Engineer: The target is a YcfA family protein from bacteria, and the binder is an 84-residue minibinder.
Target sequence: MSKWTATKAKYVLAALLQIGWNIKRQSGSHRILSRSNWPDYVFAFHDNEEIGPRMLARIAKHTGLRPEDL
Starting binder, the first template: SKDAFINFAKQFVQKFVPDKEEGKEFIKLLEESDEDQLKVLMKQIMEQYIEKAREKAEEDGGELEKEALKKMEKFLAAFLKLAQ

Predicted complex (target, then binder):
């Protein structure tokens, strides 16, 4: 059973980049991410903000992120 | 119009985004976008703020957090009708 563990936004962002997302546009903590064949996704978290399991699951739904990628 | 959507976003920021620099970042991103992209970005960003607020309301359970969440959801609903 896969489970999400609270993770700092900077590590979540790094994992998203690793699985193929790119930063298309950025205004401070507001980043528009893009990936081929995926709709753009807005990642609006400060680097040291903790992202909890429920939010991680929602991010996963829009991005393809898996617990193993963290 | 784009100006109308920007003014709507400024109201959202004023009510629900206490960090002034974070609010300016949001508005700047929208101002740099055309109207069609701006509507998509507004929806996505507002939804993300709502999801953050929902998580906080579920953790803390305070009435203020729950009221703020309801107000944010009302703002999003109003935006979606305006953007139709």
Structures and outcomes alike are computed here: binding effects are predicted by scoring modelled interfaces, and nothing is measured. The first candidate carries E55Y, in the binder's helix 3. Would it hold onto the target more firmly than the template?

Analyst: No, about as firmly as before, by the prediction. E55 only grazes the target's G52, P53, R54 and M55. Y55 hydrogen-bonds to the target's E50 and packs against G52, while the binder's Q44 loses its hydrogen bond to the backbone of D40. The gain and the loss may offset each other. The template stays as it is.

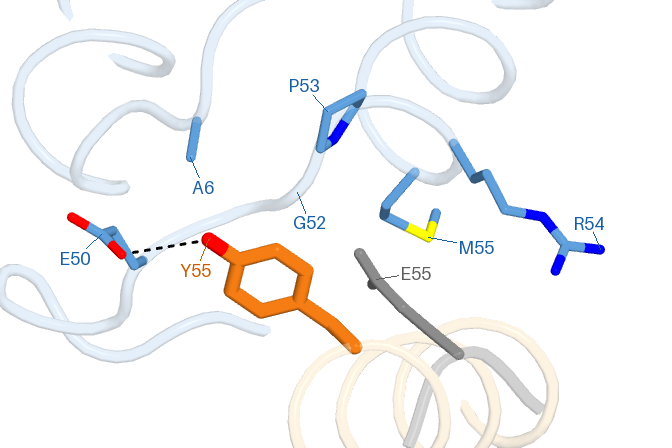
Close-up of E55Y, with the old side chain in gray, the new one in orange and the target's residues, including E50, G52 and R54, in blue. Dashes in these pictures mark polar contacts in a single prediction; the text follows the consensus of the predictions, so the two can differ.

Engineer: The next candidate combines E25K in helix 2 with L41Q and Q48K in helix 3. Is predicted binding impaired by these three substitutions?

Analyst: Yes, badly impaired, according to the model. In the template, E25 hydrogen-bonds to the target's S29 and packs on S27 and G28, L41 packs on I32 and V42, and Q48 hydrogen-bonds to Y41 and packs on F45. None of the three replacements can be placed reliably. One likely factor is charge: two new lysines face a target surface that already carries K24, R25 and R31. The substitutions come together, so the blame can't be divided. None is kept.

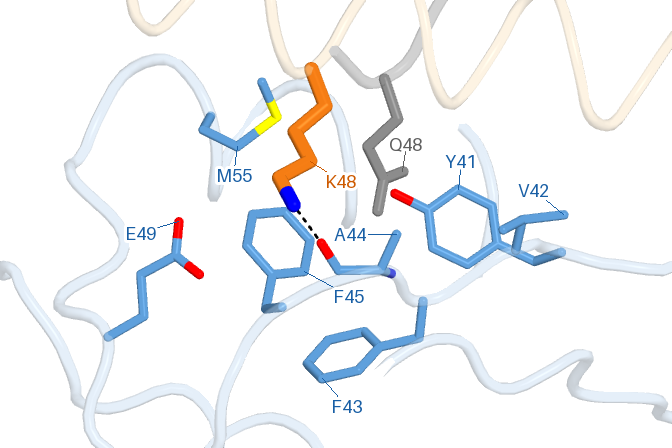
Close-up of Q48K, with the target's Y41, V42, A44, F45, E49 and M55 among the residues drawn.

Engineer: Now L41A alone, in helix 3. Does predicted binding to the target get worse or better?

Analyst: Most likely neither. L41 packs on the target's I32 and V42, and A41 keeps only a faint touch on V42. Elsewhere, the binder's E22 gains packing on H46 and Q48 gains packing on M55, while Q44 and K52 each lose a hydrogen bond to the target's backbone. Alanine is simply too small to fill leucine's place, so the new contacts elsewhere may be compensating. The template keeps L41.

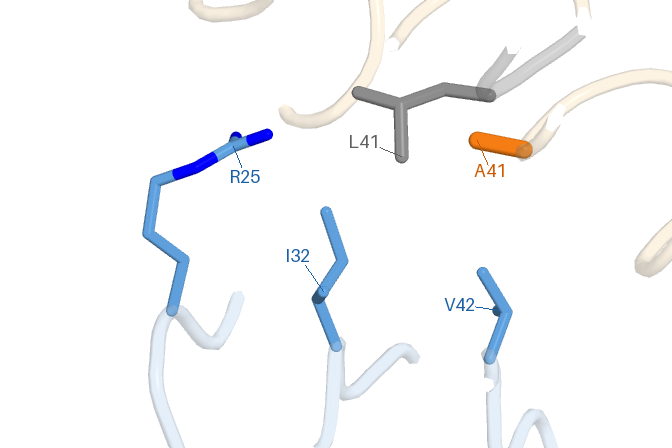
Close-up of L41A, with the target's R25, I32 and V42.

Engineer: Then F26L, in helix 2. Should this candidate be considered a downgrade from the template?

Analyst: No, essentially a lateral move in the predictions. F26 packs on the target's H30, and so does L26. Nearby, the binder's E25 exchanges its hydrogen bonds to S29 for one to H30. Both side chains are hydrophobic, which probably explains why either serves. The template keeps F26.

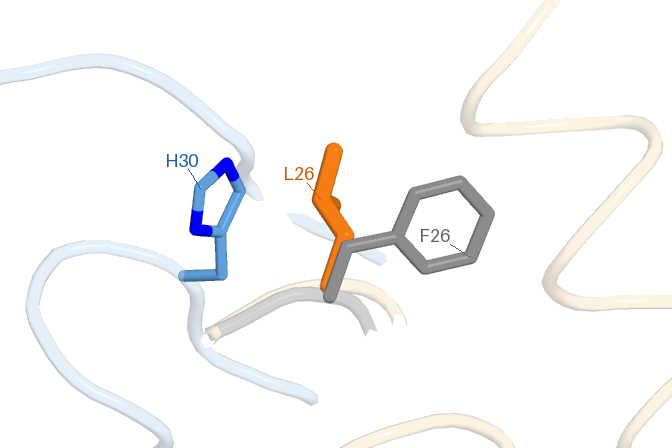
Close-up of F26L, with the target's H30.

Engineer: What about E51P, in the middle of helix 3? What is its effect on how well the binder recognises the target?

Analyst: Recognition suffers, by the model's estimate. E51 packs on the target's M55 and R58, whereas P51 has no dependable position. Proline is a poor fit inside a helix, and it also removes a negative charge near R58, so either could contribute. The substitution is dropped.

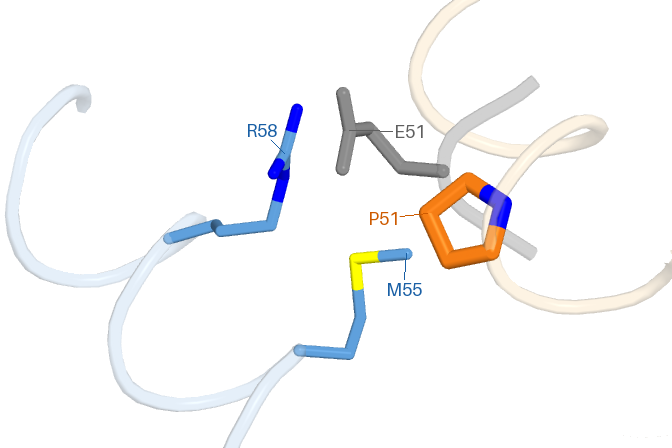
Close-up of E51P, with the target's M55 and R58.

Engineer: The next candidate has three substitutions: L29F in helix 2, with L41Q and K52A in helix 3. Would it hold the target more firmly?

Analyst: No, less firmly, as predicted. F29 still packs on the target's R25, S27 and I32 and adds H30, but the backbone hydrogen bond from position 29 to R25 is gone. Q41 keeps V42 and loses I32. A52 gives up K52's packing on F45, its hydrogen bond to the backbone of A44 and its salt bridge with E49. The binder's E25 also loses contacts with S27 and S29. Losing the lysine's charge opposite E49 plausibly hurts, but this candidate can't isolate it. The template is unchanged.

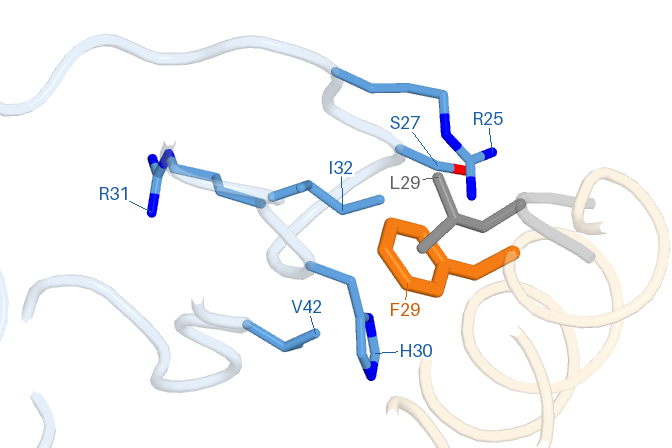
Close-up of L29F, with the target's R25, S27, H30, R31, I32 and V42.

Engineer: D60E sits towards the end of helix 3. Is predicted binding impaired by it?

Analyst: No, it's preserved. Neither D60 nor E60 makes a steady contact with the target, and the charge is the same. The binder's Q37 does lose a hydrogen bond to R25, with no visible effect on the ranking. D60 remains in the template.

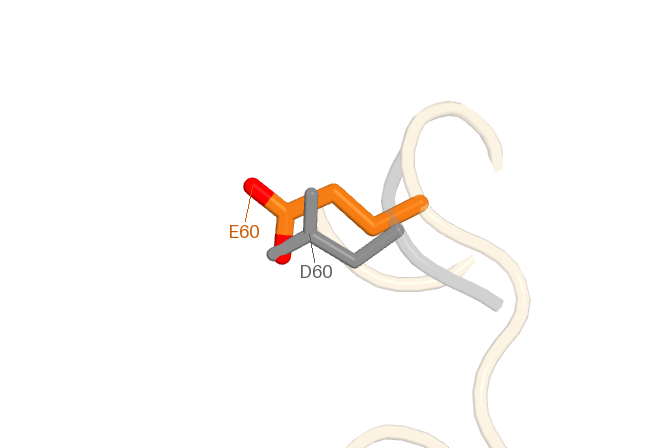
Close-up of D60E, where no target residue is close enough to be drawn.

Engineer: And E22D, in helix 2? Does predicted binding get worse or better?

Analyst: Better, most likely. E22 hydrogen-bonds to the target's H46. D22 keeps that bond, adds one to S29, and packs on both H30 and H46. The binder's E25 also picks up contacts with H30, though Q37 loses its hydrogen bond to R25. The shorter acid seems to suit this spot while keeping the negative charge. D22 is carried forward.

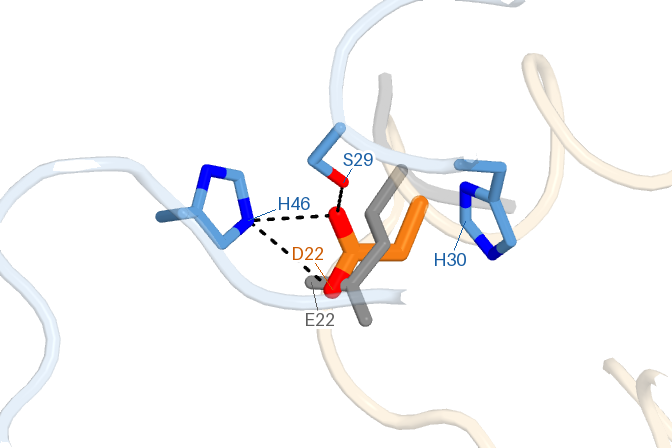
Close-up of E22D, with the target's S29, H30 and H46.

Engineer: With D22 in the template, K43R is next, in helix 3. Is it a downgrade?

Analyst: No, essentially a lateral move, as far as the model can tell. Neither K43 nor R43 makes a steady contact with the target, and both are positively charged, so little change is expected. K43 stays.

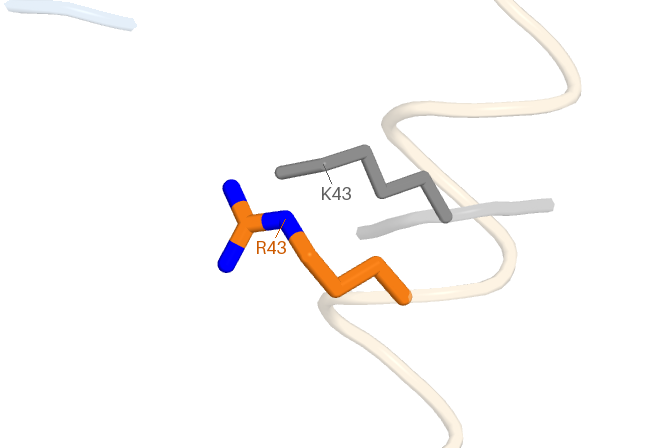
Close-up of K43R, where no target residue is close enough to be drawn.

Engineer: What does E25D, in helix 2, do to recognition of the target?

Analyst: Predicted recognition looks essentially the same. E25 hydrogen-bonds to the target's S29 and H30 and packs on S27, G28 and H30. D25 reaches less: it packs on S27 and hydrogen-bonds to it. The backbone hydrogen bond from position 25 to S27 survives. Keeping that bond and the negative charge may be enough here. The template keeps E25.

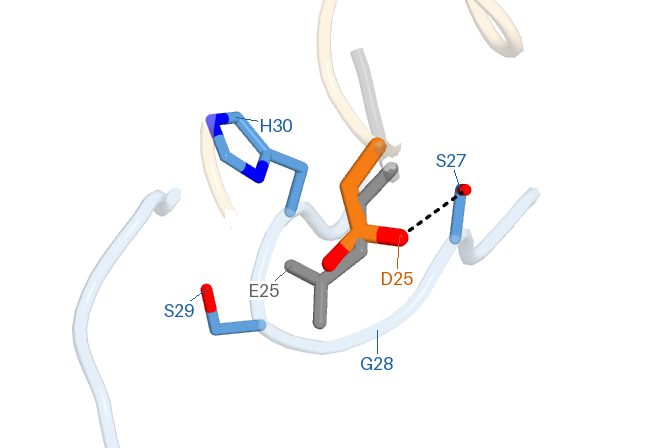
Close-up of E25D, with the target's S27, G28, S29 and H30.

Engineer: Would Q44E, in helix 3, make the binder hold more firmly?

Analyst: No, about as firmly as before, on the computed ranking. Q44 hydrogen-bonds to the backbone of the target's D40 and packs on V42. E44 keeps only the packing. That hydrogen bond appears to matter little to the prediction. Q44 is retained.

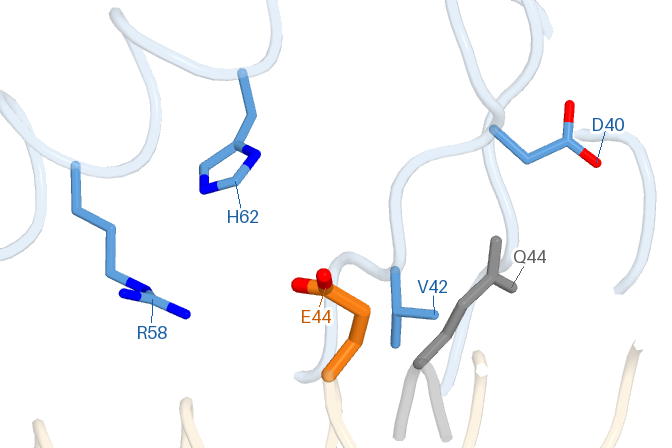
Close-up of Q44E, with the target's D40, V42, R58 and H62.

Engineer: Is predicted binding impaired by E58D, further along helix 3?

Analyst: No, it's preserved. In the current template E58 has only marginal contact with the target's R54, while D58 packs on it and forms a salt bridge. That would normally look helpful, and the contacts don't explain why the ranking fails to move. E58 stays.

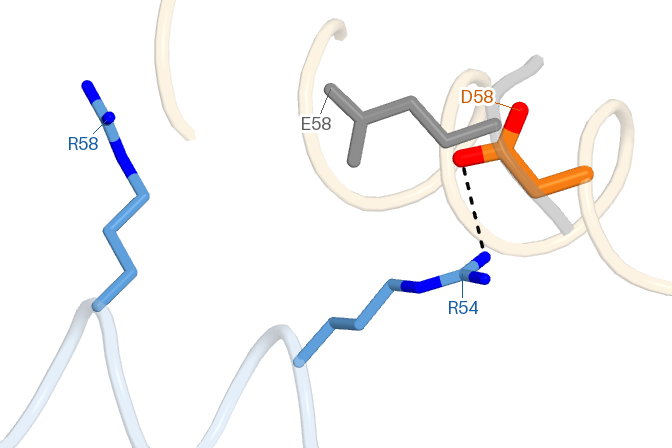
Close-up of E58D, with the target's R54 and R58.

Engineer: The next candidate joins F26L and E32D in helix 2 with R54Y in helix 3. Worse or better?

Analyst: Better, most likely. L26 packs on the target's H30 just as F26 does, and D32, like E32, stays at the margin of R25. The clearest local change is at position 54: the binder's arginine has no steady contact, whereas Y54 packs on the target's own R54. An aromatic ring is a more natural partner for that arginine than a second positive charge. Still, the credit belongs to the set; F26L alone made no difference on the earlier template, and the other two aren't tested singly. All three are carried forward.

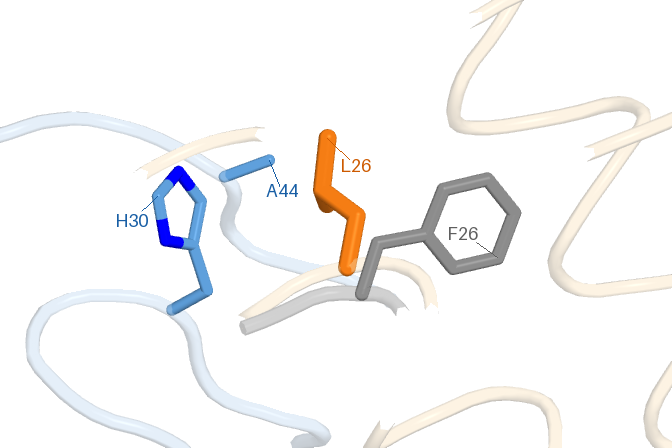
Close-up of F26L, with the target's H30 and A44.

Engineer: Back to position 55, now with E55F. Is this candidate a downgrade?

Analyst: No, another lateral move by the prediction. E55 hydrogen-bonds to the backbone of the target's M55; F55 gives that up and packs on R54 and M55 instead. A polar contact is probably being traded for a hydrophobic one of similar worth. E55 stays.

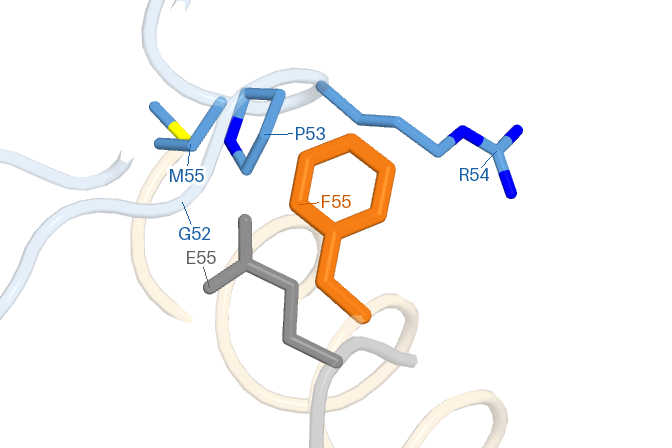
Close-up of E55F, with the target's G52, P53, R54 and M55.

Engineer: And L41Y, in helix 3? How does it affect recognition?

Analyst: Recognition improves, according to the model. L41 packs on the target's I32. Y41 keeps that, packs on D40 and V42 as well, and hydrogen-bonds to D40. Tyrosine offers both a broad ring and a polar hydroxyl, which plausibly suits this mixed patch. Y41 joins the template.

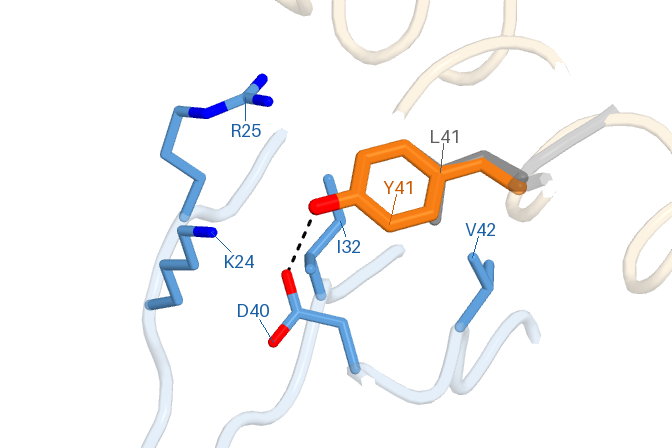
Close-up of L41Y, with the target's K24, R25, I32, D40 and V42.

Engineer: L29F now comes alone, in helix 2. Does the binder hold more firmly?

Analyst: No, far less firmly, as modelled. F29 retains the backbone hydrogen bond to the target's R25 and packs on R25, S27, H30 and I32, losing only Q26. The damage shows next door: the binder's E25 loses its backbone hydrogen bond to S27 and its packing there, and D22 loses H30. The bulkier ring may be disturbing its neighbours, though the contacts only partly account for so large a drop. L29 stays.

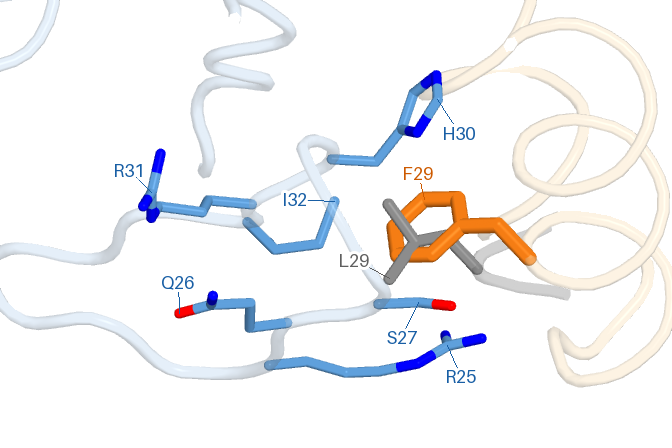
Close-up of L29F, with the target's R25, Q26, S27, H30, R31 and I32.

Engineer: Last, K52R in helix 3. Is predicted binding impaired?

Analyst: Not at all; it's enhanced. R52 repeats K52's contacts: a hydrogen bond to the backbone of the target's A44, packing on F45 and a salt bridge with E49. The binder's E55 gains packing on R54 and a hydrogen bond to its backbone. The positive charge is kept, but the contacts don't clearly show why arginine ranks higher. R52 is carried forward.

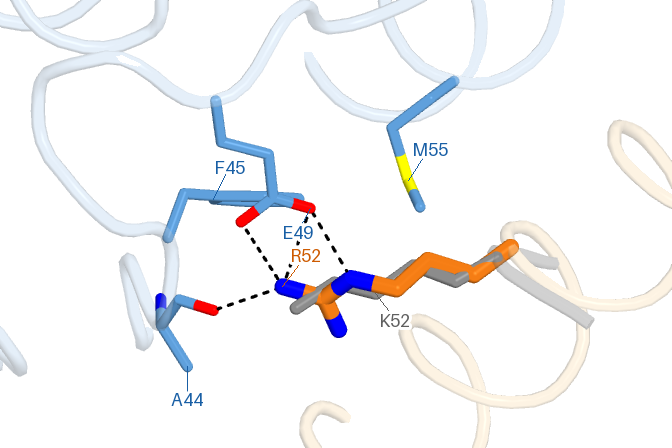
Close-up of K52R, with the target's A44, F45, E49 and M55.

Engineer: Which design finishes on top, and what does it contain?

Analyst: The last template does, with E22D, F26L, E32D, L41Y, K52R and R54Y. It is predicted to be far better than the start, though whether it really binds is unknown.
Final binder: SKDAFINFAKQFVQKFVPDKEDGKELIKLLEDSDEDQLKVYMKQIMEQYIERAYEKAEEDGGELEKEALKKMEKFLAAFLKLAQ

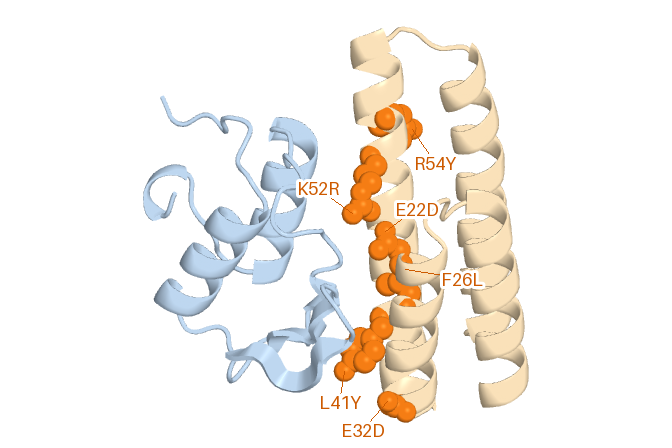
The whole final complex, with the target in pale blue, the binder in pale orange and the side chains that differ from the start as orange spheres.

Engineer: So what does this target want from a binder?

Analyst: The predictions favor two helices with different jobs. On helix 2, position 29 wants leucine against the target's R25, S27 and I32; phenylalanine is the clearest thing to avoid. Position 22 favors a short acid near H30 and H46. Position 25 accepts either acid beside S27, while lysine appears only in a failed combination. Position 26 needs a hydrophobic side chain on H30, and leucine or phenylalanine will do.

On helix 3, position 41 favors tyrosine over I32, D40 and V42. Alanine ranks level with leucine there, and glutamine appears only in losing combinations, so its own effect is unsettled. Position 52 wants a positive charge facing E49, arginine ahead of lysine; the case against alanine is suggestive, since it too came in a group. Position 51 suits glutamate near M55 and R58, and proline should be avoided. Tyrosine at 54 looks promising against the target's R54, but it is untested alone. Glutamine at 48 makes several contacts around Y41 and F45, and its replacement by lysine was never isolated.

Positions 44 and 55 tolerate the changes tried, as do 43, 58 and 60. A new contact at such places, even a salt bridge, doesn't guarantee a better prediction.